The target was a surface-adhesin E family protein from Acinetobacter, or possibly one domain of it. Its site spanned a set of strands, the neighbouring loops and the start of a helix. The binder was a 118-residue nanobody, numbered here sequentially along the chain, as is the target.

Target sequence: MNFKNVLILSICGLISTNSFSESNWELIGKNEVGVYYEIKPDSISSINQSYPRATHKAWIKSVVVEDKIQDGLAVGDYNLSLMYFDCENNTLGVKSSTNYVKQKNGTVKNILLTSYLSSMFDVIPGSIGNVVYDRVCN

Starting nanobody: QVQLVESGGGLVQAGGSLRLSCAASGSISIIDSMGWYRQAPGKERELVAAIILGNGKTYYADSVKGRFTISRDNAKNTVYLQMNSLKPEDTAVYYCAAERLLPLTFYWGQGTQVTVSS

Predicted complex (target, then binder):
Amino acid sequence: MNFKNVLILSICGLISTNSFSESNWELIGKNEVGVYYEIKPDSISSINQSYPRATHKAWIKSVVVEDKIQDGLAVGDYNLSLMYFDCENNTLGVKSSTNYVKQKNGTVKNILLTSYLSSMFDVIPGSIGNVVYDRVCN
Amino acid sequence: QVQLVESGGGLVQAGGSLRLSCAASGSISIIDSMGWYRQAPGKERELVAAIILGNGKTYYADSVKGRFTISRDNAKNTVYLQMNSLKPEDTAVYYCAAERLLPLTFYWGQGTQVTVSS
């Protein structure tokens, strides 16, 4: 199966740009309820945002791999989130988040959950958020 | 969607105890961890205690370690914060939070006031 067909395409256009980066989602964690977390390493970038303070951003993909979730998502559905990180103060937040849900007719429905960063939250030691933060900041 | 409902706050004298409860409902299978944050007037919200639901591992802020205990009811999606040896500096609004896995974000309760009088 071609990586292009799965689509990273849900990041519309940017992923269509090329080349080596189309296949570079990196698995960084999994939970006990059947969700895998991936980061796009070439999306990790420094930023200089003052309010709320953030030092880095990155795209995070969450993929349902077991049918244990009760929020209307099924196996193969996924989320793409643009996350912001403050590597100096051990916090993270979500700037943009969209669910991608396969419909019975074969199309994918995009469900925007948020499109602005409202706050940053302390990383909880041992959580999935901790794993993501460490990959970006350490 | 996840809904969090706190209870158990109130007024207590220094040295006393309170037990906070947080009941989660809705799409609860997507919750990775639950915890308690607090916010005193004019201060930022701070993490007080947390529990990872999958393995039961706990975290405590240094300021409450040895005095507060977080626990969960395995039969219900409820976490508790037992607060002993309360001090006036523990006065704050206490918020239950849950770390959702999809997307990786937080849900918050309405908050419950804890007031510790000297």
């Amino acid at each position: 199966m071609n990586f292009k067909n799965v689509l990273i395409l849900s990041i519309c256009g940017l992923i269509s740009t090329n080349s080596f980066s189309e296949s570079n989602w990196e698995l960084i964690g999994k939970n006990e309820v059947g969700v895998y977390y991936e980061i796009k390493p070439d999306s990790i970038s420094s930023i200089n945002q003052s309010y709320p303070r953030a030092t880095h951003k990155a795209w995070i993909k969450s993929v349902v791999v077991e049918d244990k979730i009760q929020d209307g998502l099924a196996v193969g559905d996924y989320n793409l989130s643009l996350m912001y990180f403050d590597c100096e103060n051990n916090t993270l937040g979500v700037k943009s988040s969209t669910n991608y849900v396969k419909q019975k007719n074969g199309t994918v429905k995009n469900i925007l959950l948020t499109s602005y960063l409202s706050s940053m939250f302390d990383v909880i030691p041992g959580s999935i958020g901790n794993v993501v933060y460490d990959r970006v900041c350490n | 969607q996840v809904q969090l409902v706190e209870s158990g706050g109130g007024l207590v004298q220094a040295g006393g105890s309170l037990r906070l409860s947080c009941a989660a409902s809705g799409s609860i299978s997507i919750i990775d961890s639950m915890g308690w944050y607090r916010q005193a007037p004019g201060k930022e919200r701070e993490l007080v205690a947390a529990i990872i639901l999958g393995n039961g591992k706990t975290y405590y802020a240094d300021s409450v370690k040895g005095r507060f205990t977080i626990s969960r009811d395995n039969a219900k999606n409820t976490v508790y914060l037992q607060m002993n040896s309360l001090k006036p500096e523990d006065t704050a609004v206490y918020y239950c939070a849950a770390e959702r896995l999809l997307p990786l974000t937080f849900y918050w309760g309405q908050g419950t006031q804890v007031t510790v009088s000297s």

At the start, the binder's CDR3 lay across the target's strands, while CDR2 and nearby framework residues met the target loop running from F121 to S127. Each round mutated the parent sequence, meaning the best design up to that point. All structures and outcomes came from a structure prediction model, and none from the bench.

## Round 1: G26A, G54L, L104Q

Introducing G26A, G54L and L104Q greatly decreased predicted affinity, and the variant had no reliable pose. In the parent, G26 had no steady contact and G54 only grazed target E32, whereas L104 in CDR3 rested against target M83, I128 and V132. A polar amide in that hydrophobic patch was the likeliest problem, although replacing either glycine could also have strained its loop.

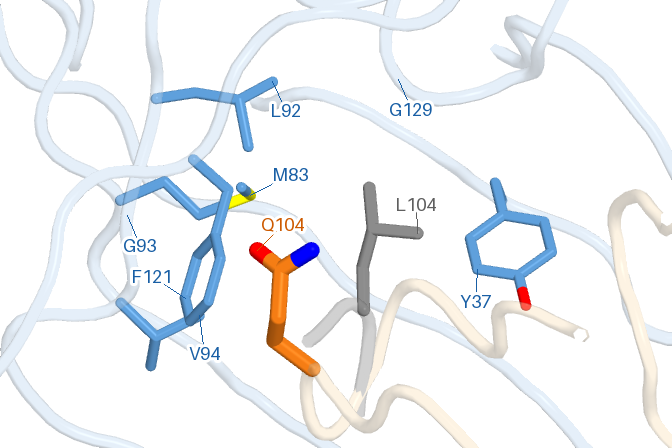
L104Q near target M83, L92 and V94, with the old side chain gray, the new one orange and target residues blue. Here and below, any dashes link polar atoms that lie close in one sampled model; some don't hold up in repeat predictions, and the text doesn't count them.

## Round 2: S29D, I52Y, Y59W

S29D, I52Y and Y59W together were expected to weaken the complex. S29 had been peripheral, but in CDR2, I52 had leaned on target G126 and S127, and Y59 on target P125. The variant could not be placed with confidence. Larger rings may have crowded this target loop, though the new charge at 29 could not be ruled out.

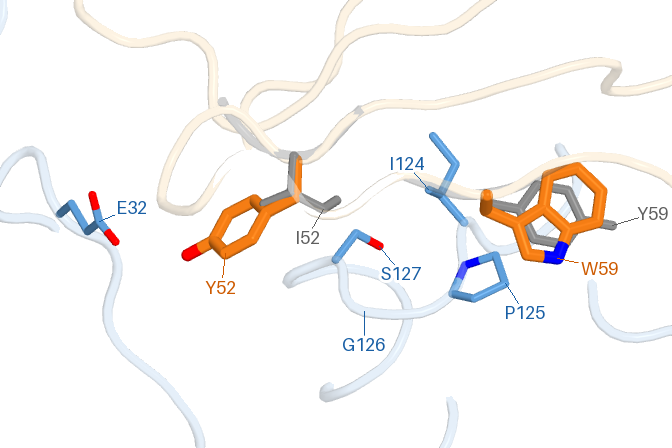
I52Y and Y59W, laid onto the parent's pose, near target P125, G126 and S127.

## Round 3: N55S, L101Y

The N55S and L101Y variant roughly matched the parent sequence in predicted binding. Position 55 still just brushed target E32. At 101, leucine had touched target N31, Y37 and I128; tyrosine met V33, V35 and I69 instead, keeping the backbone hydrogen bond to target Y37. Binder R100 lost its salt bridge to target D71. Gains and losses apparently balanced, and the parent was retained.

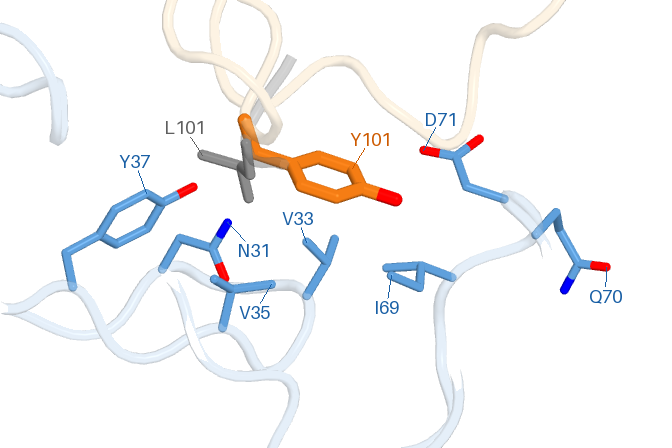
L101Y among target N31, V33, V35, Y37 and I69.

## Round 4: S27I, A50L

The computed verdict on S27I and A50L was reduced binding. S27 in CDR1 had hardly reached target D71, while A50 in CDR2 sat directly against target I124. No dependable pose emerged. Leucine may have been too large where alanine already made contact, or isoleucine may have suited the acidic neighbourhood poorly.

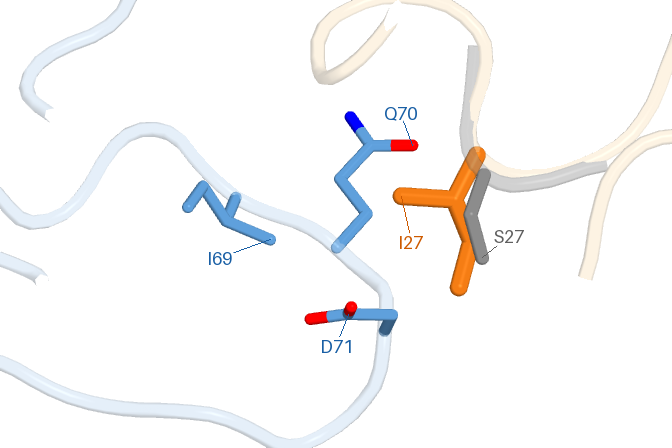
S27I, laid onto the parent's pose, near target I69, Q70 and D71.

## Round 5: E99D, L104A

Judged against the parent sequence, the E99D and L104A variant had a looser predicted hold. Both mutations shortened CDR3 side chains, and the pose became uncertain. Aspartate might not have reached the backbone of target G129, to which E99 had hydrogen-bonded, and alanine could fill little of the space beside target M83, I128 and V132.

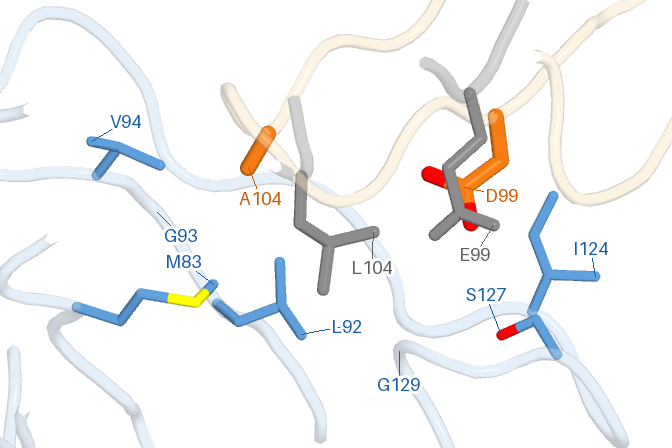
L104A and E99D near target M83, V94, S127 and G129.

## Round 6: D32M, N55D

The model suggested that D32M and N55D lowered affinity, and it found no convincing pose. D32 in CDR1 had accepted a hydrogen bond from the backbone of target I128, a role methionine fills poorly. N55D also put a negative charge near target E32. Either could have contributed.

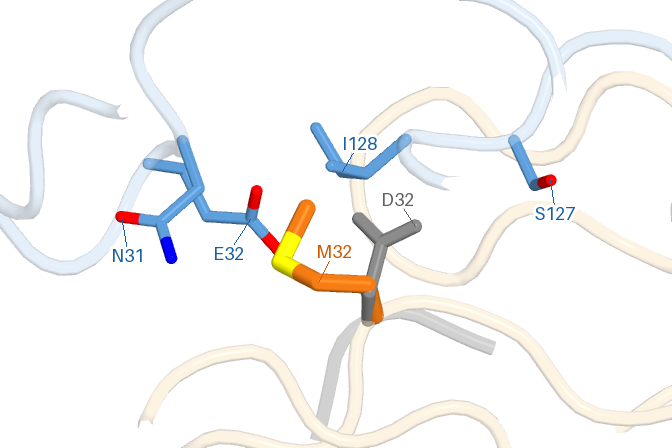
D32M near target N31, E32, S127 and I128.

## Round 7: S29Y, G54H, L104T

Introducing S29Y, G54H and L104T sharply decreased predicted affinity, leaving no trustworthy pose. The first two added rings at the rim, near target V33, Q70 and E32. Threonine put a short, partly polar side chain into the hydrophobic patch that L104 had occupied. Suspicion of position 104 grew, although it had not been changed alone.

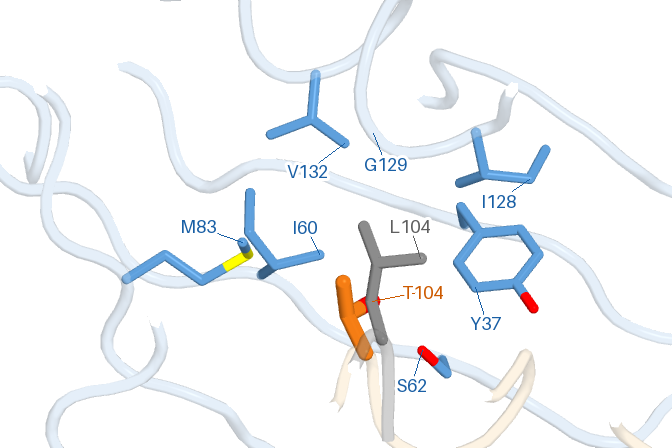
L104T near target M83, I128 and V132.

## Round 8: S29T, L101K

S29T and L101K were expected to strengthen the complex, and the variant became the parent sequence. T29 made only glancing contact with target Q70. K101 formed a salt bridge with target E32, lay against V33 and kept the backbone hydrogen bond to target Y37. Lysine suited this spot chemically, offering a greasy stem and a charged tip. That probably outweighed the loss of binder D32's hydrogen bond to target I128 and binder R100's salt bridge to target D71.

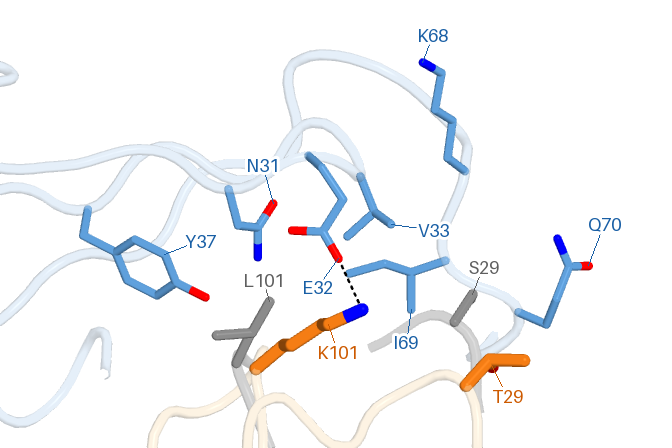
L101K and S29T near target E32, V33, Y37 and Q70.

## Round 9: S33L, F106V

The S33L and F106V variant fell far below the parent sequence in predicted binding. L33 in CDR1 gained firmer contact with target I124, but V106 in CDR3 kept only target F121, where phenylalanine had also reached L92. The pose shifted. Binder P103 gained target S97, while binder I52 and E99 let go of target S127, and binder Y37 lost its hydrogen bond to the D122 backbone. Added bulk at 33 may have displaced the nanobody from this loop.

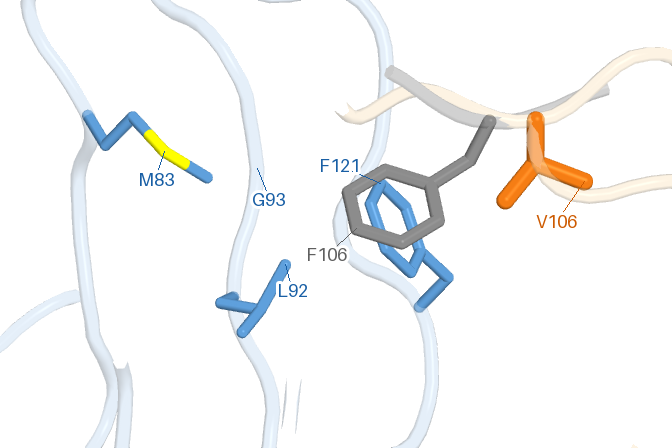
F106V near target M83, L92 and F121.

## Round 10: G54D, F106V

The computed verdict on G54D and F106V was weaker binding. V106 again failed to reach target L92, and D54 in CDR2 pressed a like charge against target E32. A new contact between framework L47 and target D122 evidently did not compensate. Two setbacks sharing F106V suggested that a ring served better at 106, though both had another plausible cause.

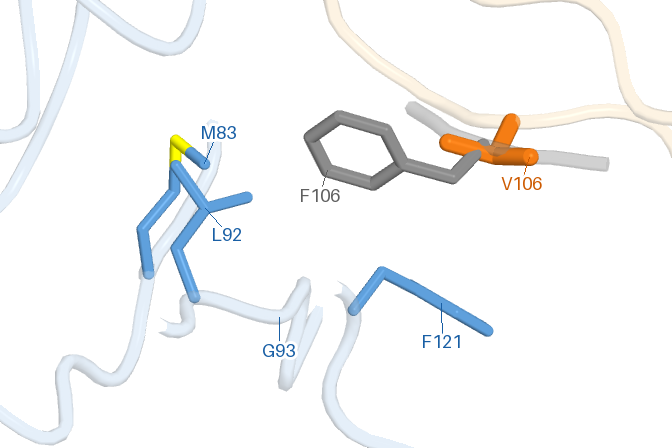
F106V beside target L92 and F121.

## Round 11: I30D, L102F

Compared with the parent sequence, the I30D and L102F variant had a much firmer predicted hold, and both mutations were carried forward. L102 in CDR3 had touched target V35, S62, L73 and N79. Phenylalanine kept these and extended to V64, Y78 and N99, apparently filling a hollow that leucine had only partly occupied. Binder E99 also gained a hydrogen bond to the backbone of target I128. D30 had no steady contact, so L102F was the likelier source of the gain.

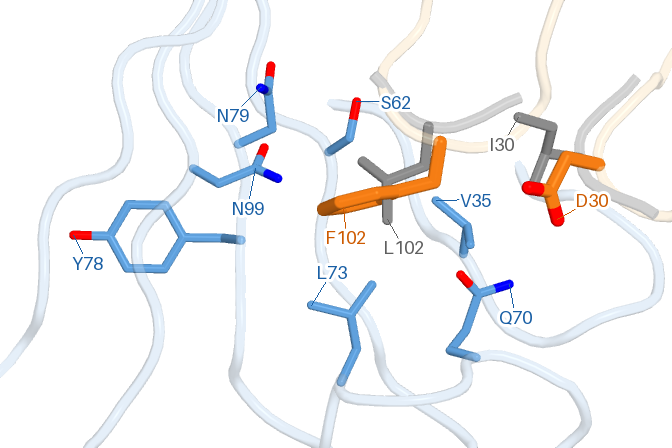
L102F and I30D near target V35, S62, Q70, L73, Y78, N79 and N99.

## Round 12: T29S, T105L, F106Y

The model suggested that T29S, T105L and F106Y raised affinity, and this variant became the parent sequence. Restored S29 stayed marginal. T105 had only skimmed target V94, whereas leucine settled against V94, S97 and L113, a mostly nonpolar strand surface. Y106 kept target L92 and F121 but gave up M83 and V94. Binder L104 gained a backbone hydrogen bond to target S62, and binder Y37 met target F121. The extra packing at 105 was the most visible explanation.

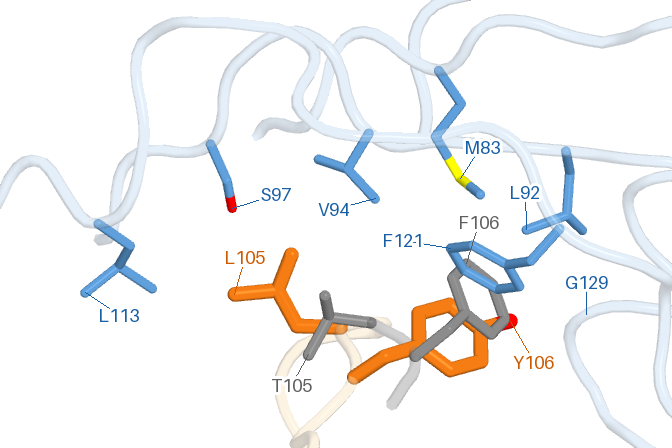
F106Y and T105L near target L92, V94, S97, L113 and F121.

## Round 13: K101N, L104T

Introducing K101N and L104T caused a large fall in predicted affinity, with no credible pose. Neutral asparagine could not reproduce the salt bridge from K101 to target E32. Threonine was again a poor chemical match for the surface under L104, now formed by target Y37, M83, I128 and V132. Both losses may have mattered.

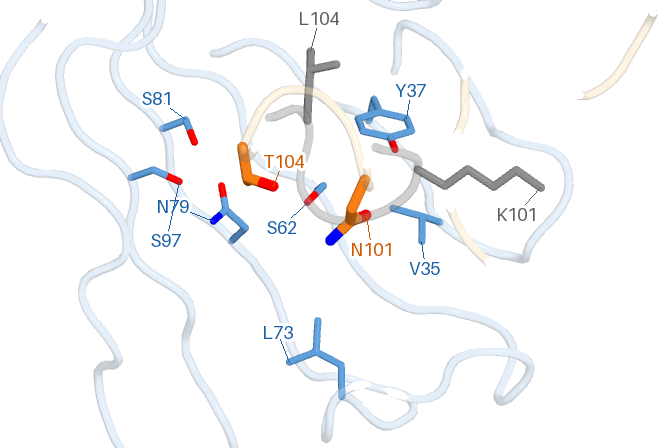
L104T and K101N near target V35, Y37, S62 and S81.

## Round 14: D32N, Y106F

D32N and Y106F were expected to weaken the complex. Locally both looked benign: N32 removed a like-charge approach to target E32 and touched I128, while F106 added target V94 to L92 and F121. However, binder E99 lost a hydrogen bond to target S127. That loss may have counted, but the contacts did not clearly explain the result.

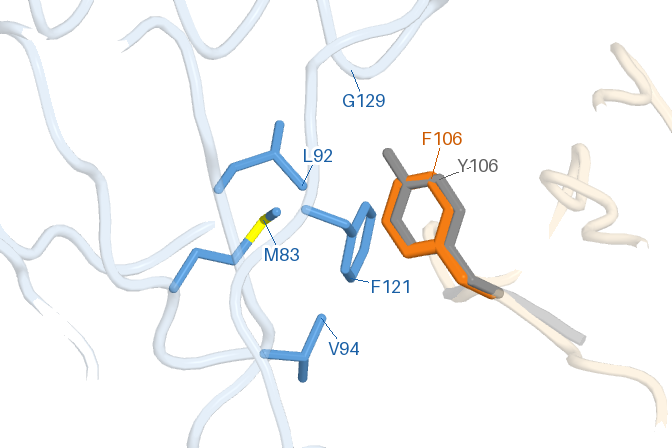
Y106F near target L92, V94 and F121.

## Round 15: S27R, E99D

The S27R and E99D variant ranked far behind the parent sequence in predicted binding. R27 gained contact with target D71, including a hydrogen bond to its backbone. D99, however, scarcely reached target S127, whereas E99 had hydrogen-bonded to S127 and the backbone of I128 and G129. Binder Y37 also left target F121, and binder L104 left target Y37. Since the charge at 99 was unchanged, reach was probably what aspartate lacked.

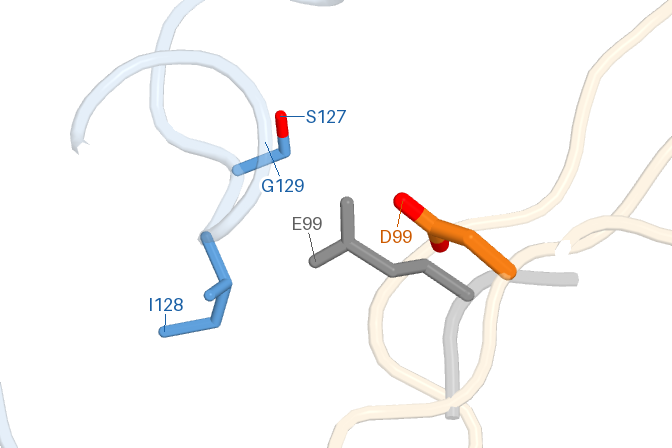
E99D near target S127, I128 and G129.

## Round 16: E99P, P103T, Y106V

The computed verdict on E99P, P103T and Y106V was greatly reduced binding, without a settled pose. These mutations removed the hydrogen-bonding carboxylate at 99, the proline lying against target N79 and L113, and the ring beside target L92 and F121. Removing one proline and adding another may also have reshaped CDR3, so no single cause could be assigned.

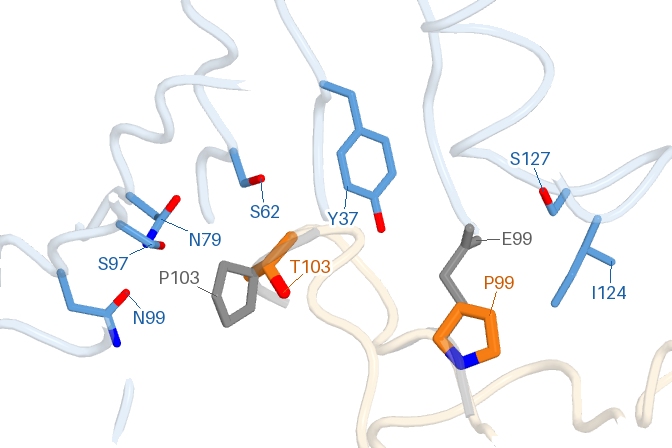
P103T and E99P, laid onto the parent's pose, near target N79, S97 and S127.

## Round 17: L105E, Y106F

Judged against the parent sequence, the L105E and Y106F variant had a looser predicted hold. Glutamate merely brushed target V94 and T114, abandoning leucine's packing on V94, S97 and L113. F106 added target M83 and V94, but binder L104 lost touch with target Y37 and S62, and binder Y37 with target F121. Charge probably suited position 105 poorly, although Y106F had now featured in two setbacks.

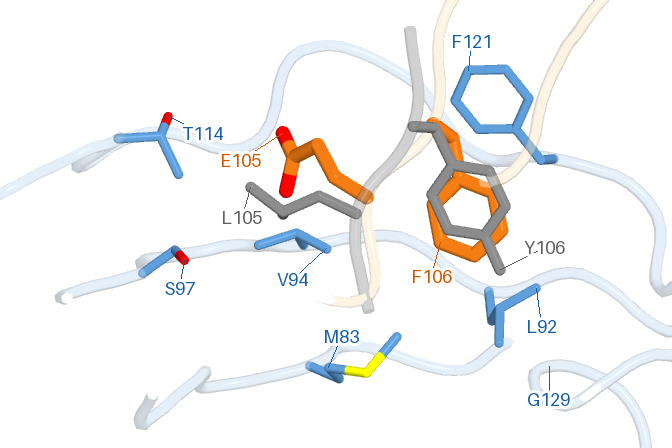
Y106F and L105E near target M83, L92, V94, S97, T114 and F121.

## What the predictions favored

The best design came from round 12 and carried I30D, L101K, L102F, T105L and F106Y. It had a confidently modelled interface and was predicted to bind far better than the start.

Final nanobody: QVQLVESGGGLVQAGGSLRLSCAASGSISDIDSMGWYRQAPGKERELVAAIILGNGKTYYADSVKGRFTISRDNAKNTVYLQMNSLKPEDTAVYYCAAERKFPLLYYWGQGTQVTVSS

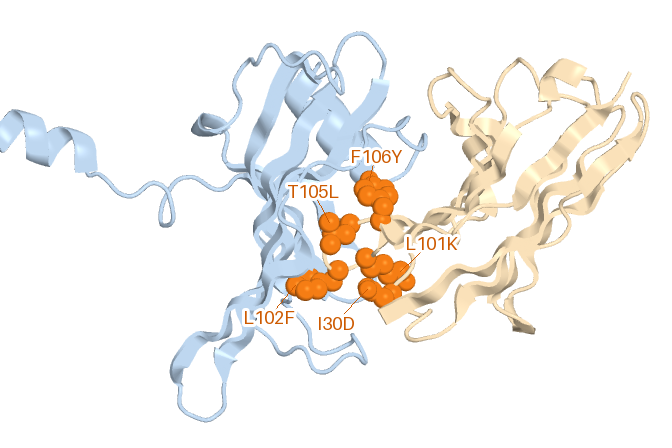
The whole final complex, with the target pale blue, the binder pale orange and side chains that differ from the start as orange spheres.

Because mutations always came in groups, preferences at single positions remained inferences. CDR3 carried most of the interface. The predictions favored glutamate at 99, long enough to reach target S127 and the backbone of I128 and G129, and lysine at 101, opposite target E32. They favored phenylalanine at 102 in the hollow around target V35, V64 and L73, followed by the original proline. Leucine suited both 104, against target M83, I128 and V132, and 105, against V94 and L113. Position 106 did best with an aromatic ring beside target L92 and F121, tentatively tyrosine.

Outside CDR3, the favored designs kept binder Y37, L47, A50, I52, Y59 and W108 along the target's F121 to S127 loop. The predictions argued against added bulk at 33, 50, 52 or 59, shorter side chains at 99, small or polar residues at 104, charge at 105 and valine at 106. Like charges at the rim were less decisive: the best design tolerated binder D30 near target D71 and binder D32 near target E32, while retaining close hydrophobic packing and the hydrogen bonds from E99.